# Binder design review: Vibrio cholerae RatA

The target was the ribosome association toxin RatA from Vibrio cholerae serotype O1.

Target sequence: MKQVSRSALVSFSAEQMFHLVNDVARYPEFLPGCSGSCVLEQSEAHMVASVDVSKAGISKTFTTSNQLTPGVSIAMSLVDGPFKTLRGGWFFTPLDEAACKVELRLEFEFSSKMIELAFGKIFNELTSNMVNAFTRRAKQVYGE

Starting minibinder: DSNMTDQELELEILRLLKRNNGGRPVTIEFEEDDDGQQENFKRINGGLTDDRIRSLYRELLRQYKREAQQ

Folding the sequences together gives this model.
Amino acid sequence: MKQVSRSALVSFSAEQMFHLVNDVARYPEFLPGCSGSCVLEQSEAHMVASVDVSKAGISKTFTTSNQLTPGVSIAMSLVDGPFKTLRGGWFFTPLDEAACKVELRLEFEFSSKMIELAFGKIFNELTSNMVNAFTRRAKQVYGE
Amino acid sequence: DSNMTDQELELEILRLLKRNNGGRPVTIEFEEDDDGQQENFKRINGGLTDDRIRSLYRELLRQYKREAQQ
């Protein structure tokens, strides 16, 4: 079982950061390593989305089912992808009305050792850089 | 005797850095927790931090942790 834990403090509201993270269709515009995305189902409380990850001639797609608590959390479960298990989420903790803490927590296991060897570094780079990518995007979208 | 919560400390640090940034938005990114050290932040406003800013952040955190223990 592998784990990723990343966090940031930002001078943007929890609602603003939730919106950015939940806007999966925009991920290829700014998320390094993301070559595509698709929102397959969406409602106020739920989303099914796929993310394409590509680097150095290796390309994989994974699909998650996300339970949404707007401005609070995105709980992710694996639907399909190169994983035996994947679960976790994003958490947005208000610090005041215009600031929050953003957290990513993932637990996962790849489907095989071969997939881990071929894709593991790429996925680790993606997930390790996601919080940074969203904080940069927030300044681009909401910044003055 | 009252302790500042972690969230209150985080907000105060963010406000201090925002004032130091001319009131413009600030983001503080922490490294993956090799031993749970949130003092080891990676970036401020997407840029790798310099030693002076890292030292300021660590000193503020130590000060608030000492006050929280009393």

All structures and effects on binding are a prediction model's presumably reasonable guesses, not measurements.

## The paired strands and adjoining loop

Design 1 carried I28V+F30M+E32D+G46R, which left predicted binding about unchanged. Binder V28 and M30 kept their backbone hydrogen bonds to target L9 and S7, but the smaller valine lost its packing against L9. In the binder's loop, D32 gave up the salt bridge to target R6 and hydrogen-bonded to S7. The starting design stayed.

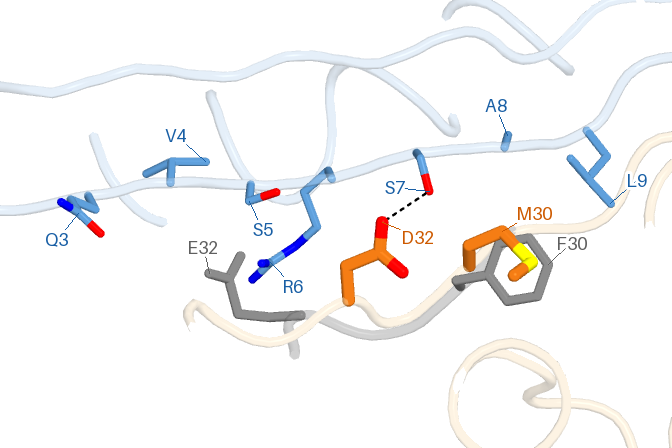
F30M+E32D beside target S5 to L9, with old side chains gray, new ones orange and target residues blue. Dashes in these pictures mark polar contacts in a single prediction; a bond that most other predictions lack is treated as absent in the text.

Design 2, Q7G+I28S+E29T+F30Q, was predicted to be strongly unfavorable. No reliable pose emerged, and it was dropped. Binder I28 and F30 had both covered target L9, so making them polar plausibly removed a hydrophobic anchor, though the other mutations may share the blame.

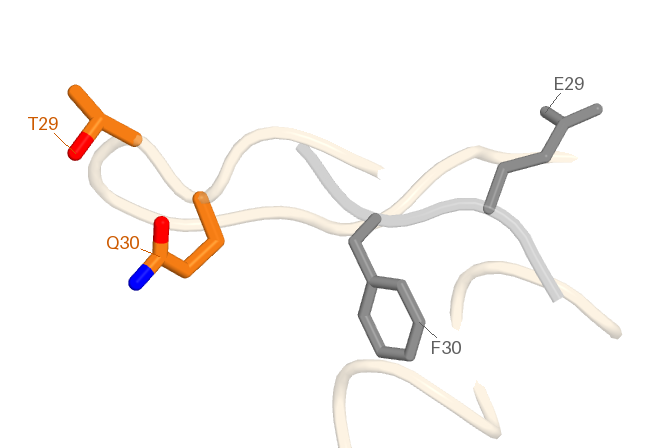
E29T+F30Q, with the old binder overlaid on the new pose and no target residue near enough to draw.

With T27A+F30M+E32D+D35P, design 3 was expected to bind more avidly. Binder A27 still touched target V10 and T135, M30 packed only against target S7, and D32 lost the bridge to target R6. Binder P35 made no lasting contact. These thinner contacts did not explain the gain, but all four mutations were carried forward.

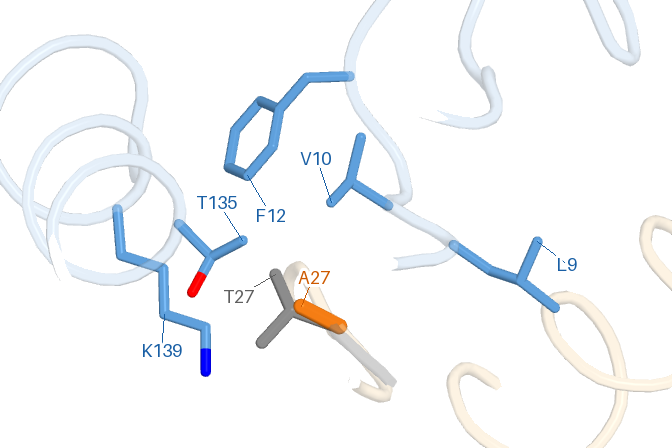
T27A near target V10, F12, T135 and K139.

Design 4, E31R, was modelled on par with the best design so far and was not kept. The binder's glutamate had lacked a steady partner, whereas arginine lay against target R6. Added packing may have offset the repulsion between positive charges.

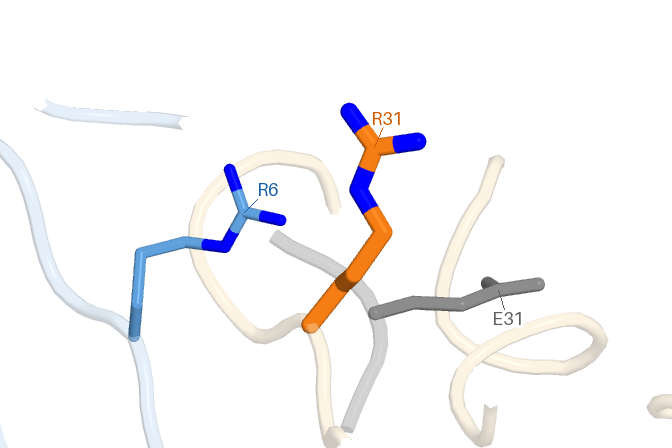
E31R beside target R6.

For design 5, E29L+M30F+P35D+G36N, predicted binding worsened. Binder L29 traded a salt bridge with target R6 for packing against N132, while F30 reached target L9. Neither loop mutation made steady contact. The lost bridge or a looser loop without proline might have been responsible, and the set was discarded.

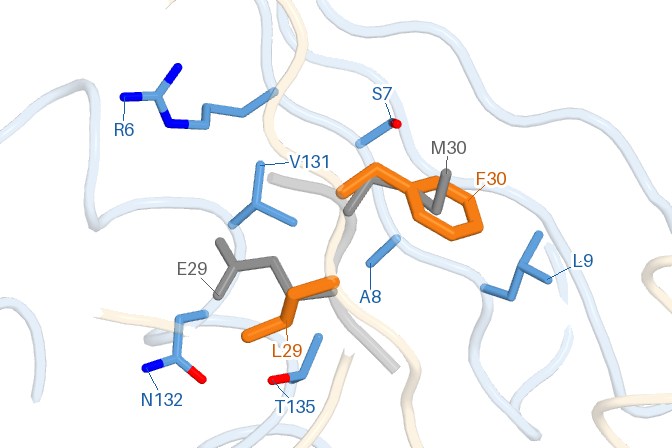
E29L+M30F near target R6, S7, L9 and N132.

In design 6, G36E slightly weakened computed binding and was dropped. The glutamate gained a hydrogen bond to target N124 where glycine had no partner, so the contacts did not explain the decline.

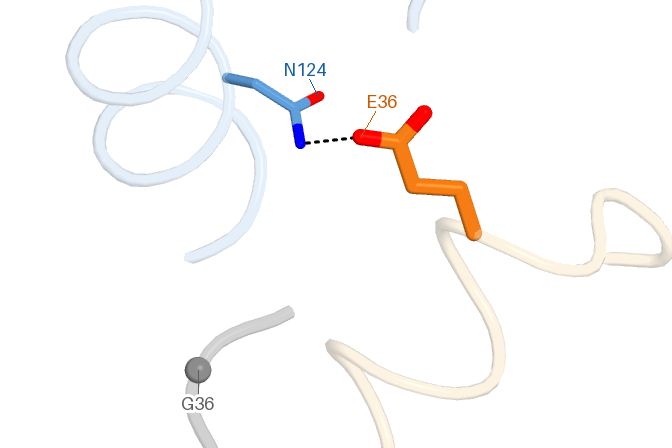
G36E beside target N124, with the old binder overlaid on the new pose.

Design 7 tested A27T alone, and the prediction was unfavorable. Threonine kept target V10 and T135 and added F12 and K139. More contact did not help in this background, so alanine stayed.

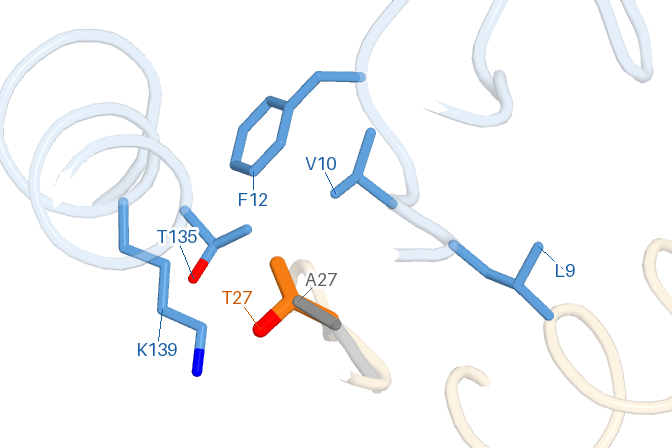
A27T among target V10, F12, T135 and K139.

With A27T+M30F+P35D+Q38M, design 8 was expected to bind less avidly. Binder T27 touched the same residues as alanine, F30 added target A8 and L9, and M38 reached L9 where glutamine had only grazed target Q3. Like design 5, this rejected set restored F30 and removed P35 together, leaving their effects unresolved.

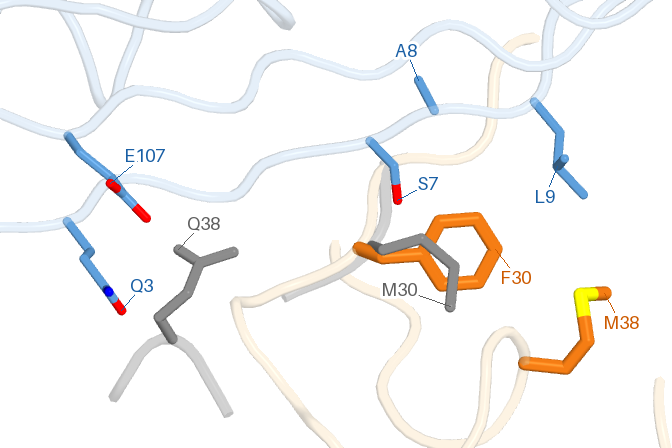
M30F+Q38M near target Q3, S7, A8 and L9.

Design 9, E29L+D51P+Y57V+Y64R, was predicted to outperform the best design so far and replaced it. Binder L29 again exchanged the bridge to target R6 for packing against N132 on the target's helix. The other mutations lay in the binder's third helix, where only R64 brushed the target, at S7. Since E29L had also appeared in design 5, it could not take the credit alone.

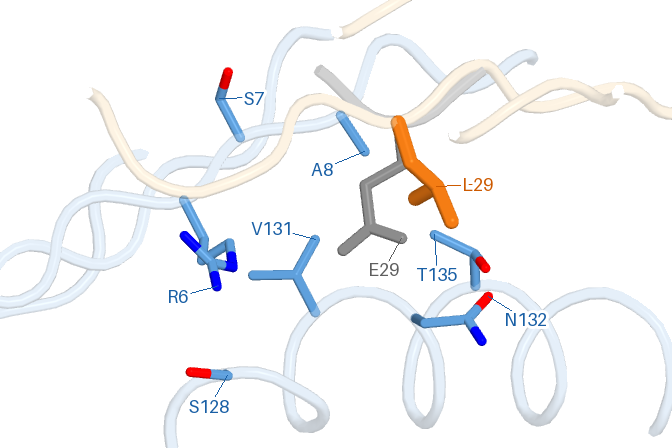
E29L near target R6, V131, N132 and T135.

## The strand positions around target L9 and R6

For design 10, I28Y, predicted binding improved, and tyrosine was kept. Both side chains packed against target L9, and the backbone hydrogen bond to it persisted. The larger ring may have covered that leucine better in this background, although it gained no new partner.

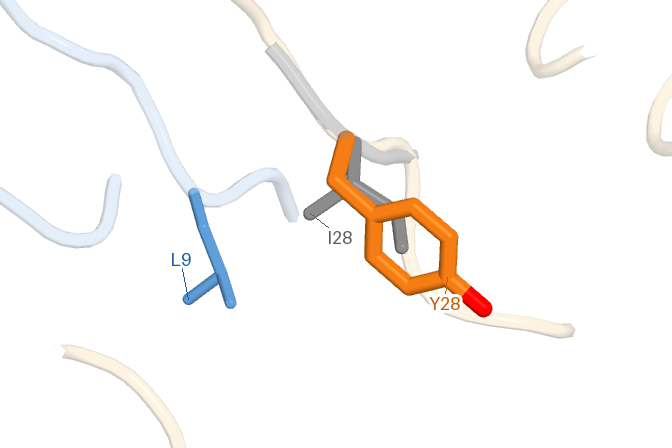
I28Y beside target L9.

In design 11, Y28V+E31R weakened computed binding and was rejected. Binder positions 28 and 30 both lost their packing against target L9, and R31 brought a positive charge beside target R6. Either change could have contributed.

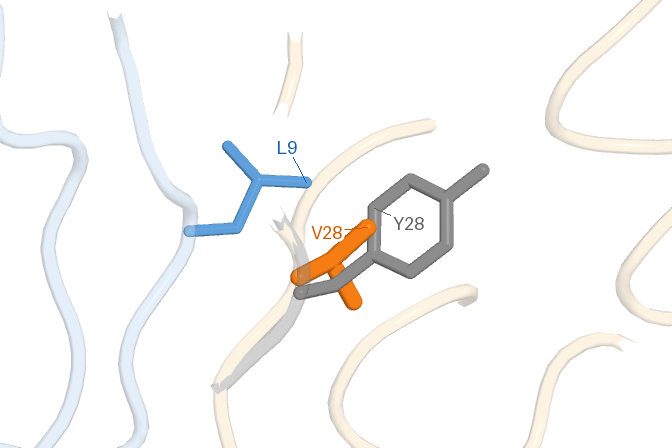
Y28V beside target L9.

Design 12, A27T+M30F, drew a favorable prediction and became the best design so far. Binder T27 extended from target T135 to V10 and K139. Binder F30 kept target S7 and L9 and added a backbone hydrogen bond to R6, while Y28 stopped packing against L9. Both reversions had been in design 8, so their value apparently depended on the surrounding sequence.

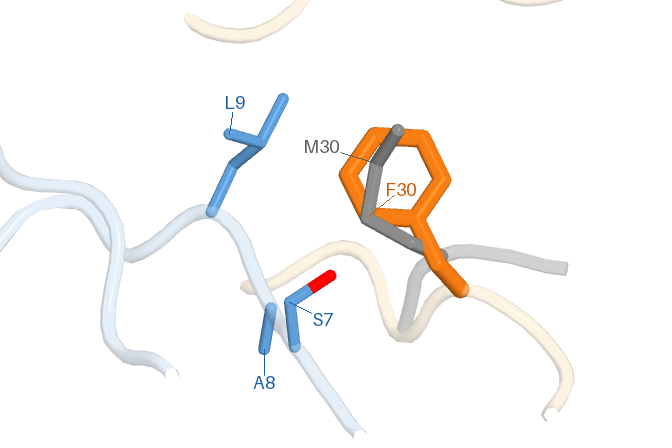
M30F beside target S7, A8 and L9.

With R19E+Y28V, design 13 was expected to bind much as before and was not adopted. Valine restored packing against target L9, and binder D32 paired its backbone with target S5. Position 19, in the binder's first helix, made no lasting contact with either charge.

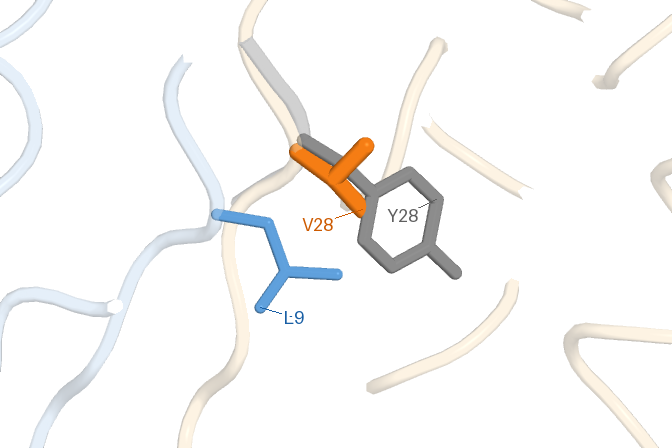
Y28V next to target L9.

Design 14, D1S+E31R+D32E+Q63H, was modelled as worse than the best design so far and was dropped. Binder E32 lay against target R6 as aspartate had, R31 lost a glancing contact with R6, and positions 1 and 63 stayed off the interface. Binder F30 lost its hydrogen bond to R6, but no single cause stood out.

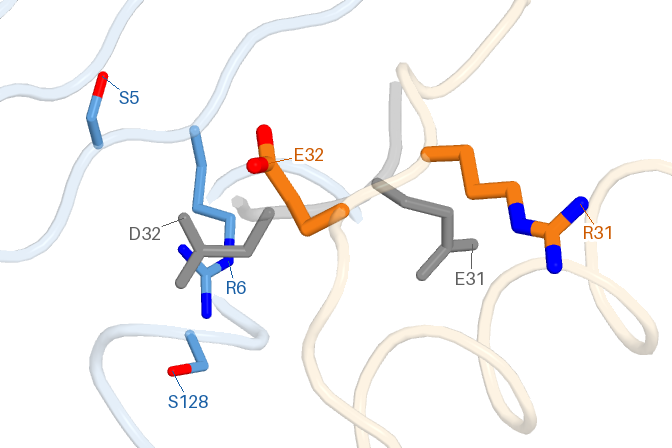
E31R+D32E near target S5, R6 and S128.

## The helices and the strand beside them

For design 15, L11V+Y28F, predicted binding worsened, and neither mutation was kept. In the binder's first helix, L11 had spanned target L95 and D96, whereas the shorter valine reached only L95. That loss may have outweighed the packing that binder F28 gained against target L9.

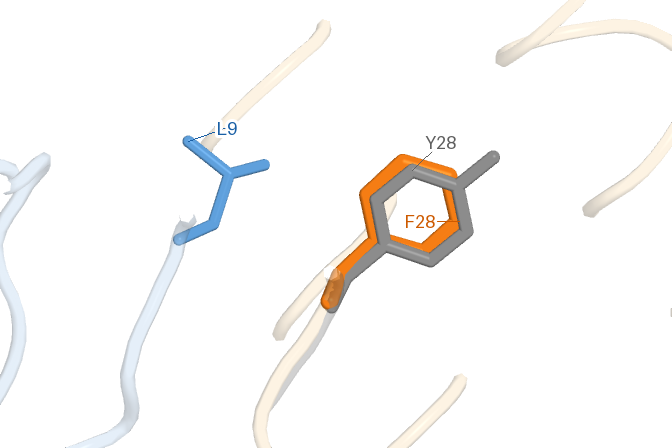
Y28F beside target L9.

In design 16, E10A+P25G greatly weakened computed binding, left no dependable pose and was discarded. Binder E10 had packed against target L9, L95 and K101, forming a salt bridge with the lysine, while binder P25 had rested on target F12. Alanine and glycine offer neither that charge nor that surface, though their separate costs were unknown.

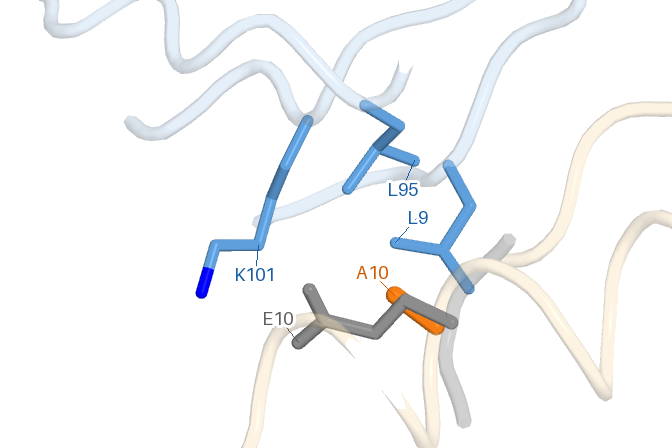
E10A with target L9, L95 and K101.

Design 17 tested Y28V alone, and the prediction was favorable, so valine was carried forward. It regained packing against target L9, and binder D32 extended the backbone pairing to target S5. Valine favors strands and may have fitted better beside F30 than beside M30, where it had missed L9 in designs 1 and 11. The comparison with design 13 suggested that R19E had cancelled this benefit.

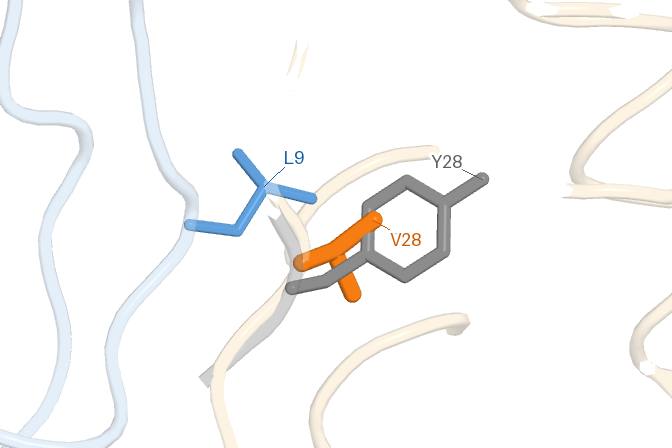
Y28V alongside target L9.

With F30M+I44Q, design 18 was expected to bind far less avidly and was rejected. Methionine kept phenylalanine's partners, but binder V28 lost its packing against target L9 and binder R15 lost its bridge to target D96. Position 44, in the binder's second helix, had no steady target contact, so a polar residue there may instead have disturbed the binder's fold.

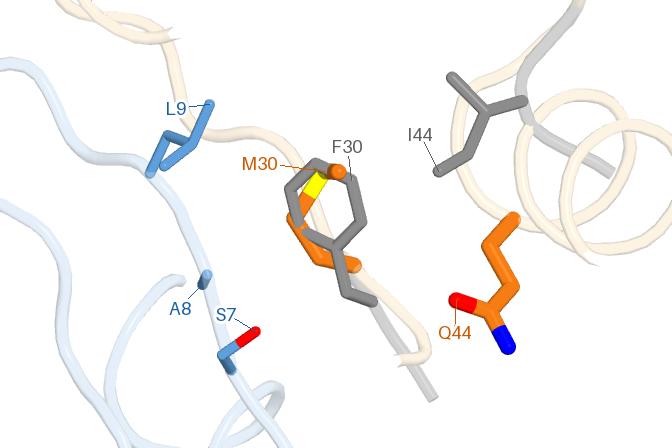
F30M+I44Q, with target S7, A8 and L9.

Design 19, R19A+F30M+E31R+R54E, was modelled as far worse than the best design so far and was dropped. Binder M30 lost target L9, R31 put like charge against target R6, and D32 lost its pairing with target S5. Binder positions 19 and 54 stayed off the interface, though indirect effects remained possible.

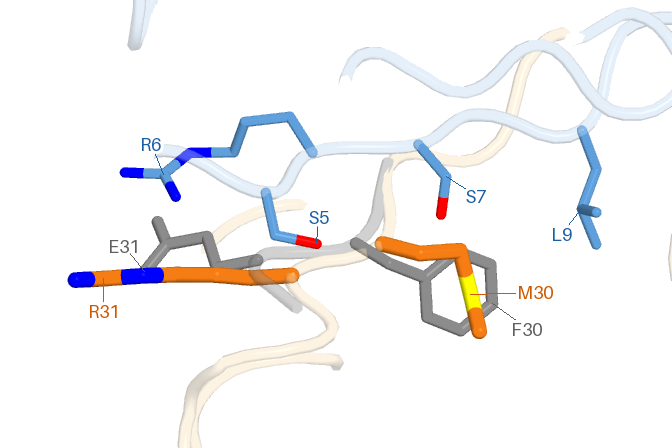
F30M+E31R near target S5, R6, S7 and L9.

## The whole interface

Design 17 was the best overall, with a confidently modelled interface and far better predicted binding than the start. It differed from the start by I28V+E29L+E32D+D35P+D51P+Y57V+Y64R.

Final sequence: DSNMTDQELELEILRLLKRNNGGRPVTVLFEDDDPGQQENFKRINGGLTDPRIRSLVRELLRQRKREAQQ

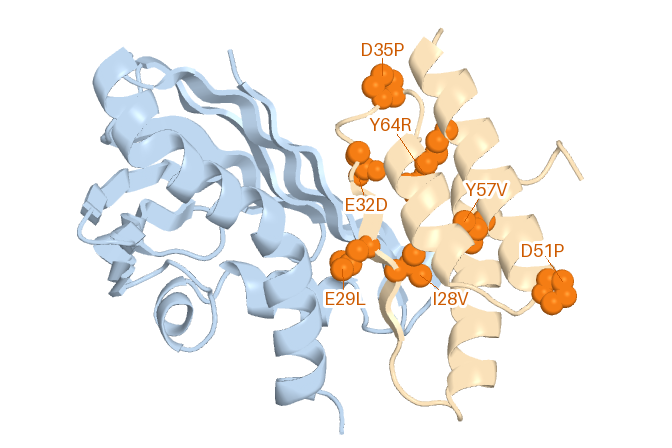
The final complex, with the target pale blue, the binder pale orange and side chains that differ from the start as orange spheres.

The predictions favored a binder strand paired along the target's own, with the backbones of binder V26, V28, F30 and D32 bonded to target S11, L9, S7 and S5, respectively. Positions 28 and 30 did best as a hydrophobic pair over target L9, ultimately valine with phenylalanine. Binder position 27 suited alanine or threonine against target V10 and T135, depending on background. The best design also set L29 against target N132 and the acidic E31 and D33 beside target R6.

That design kept the first helix's contacts as well: acidic E10 for target K101, basic R15 for target D96, and leucines 11 and 14 against target L95 and L9. In the following loop, binder P25 covered target F12.

The predictions disfavored sets that made binder positions 28 and 30 or I44 polar, trimmed E10, L11 or P25, or removed P35. E31R was neutral alone and appeared in no improved design. Most of these warnings rest on combined mutations, and added contacts alone were a poor guide to predicted binding.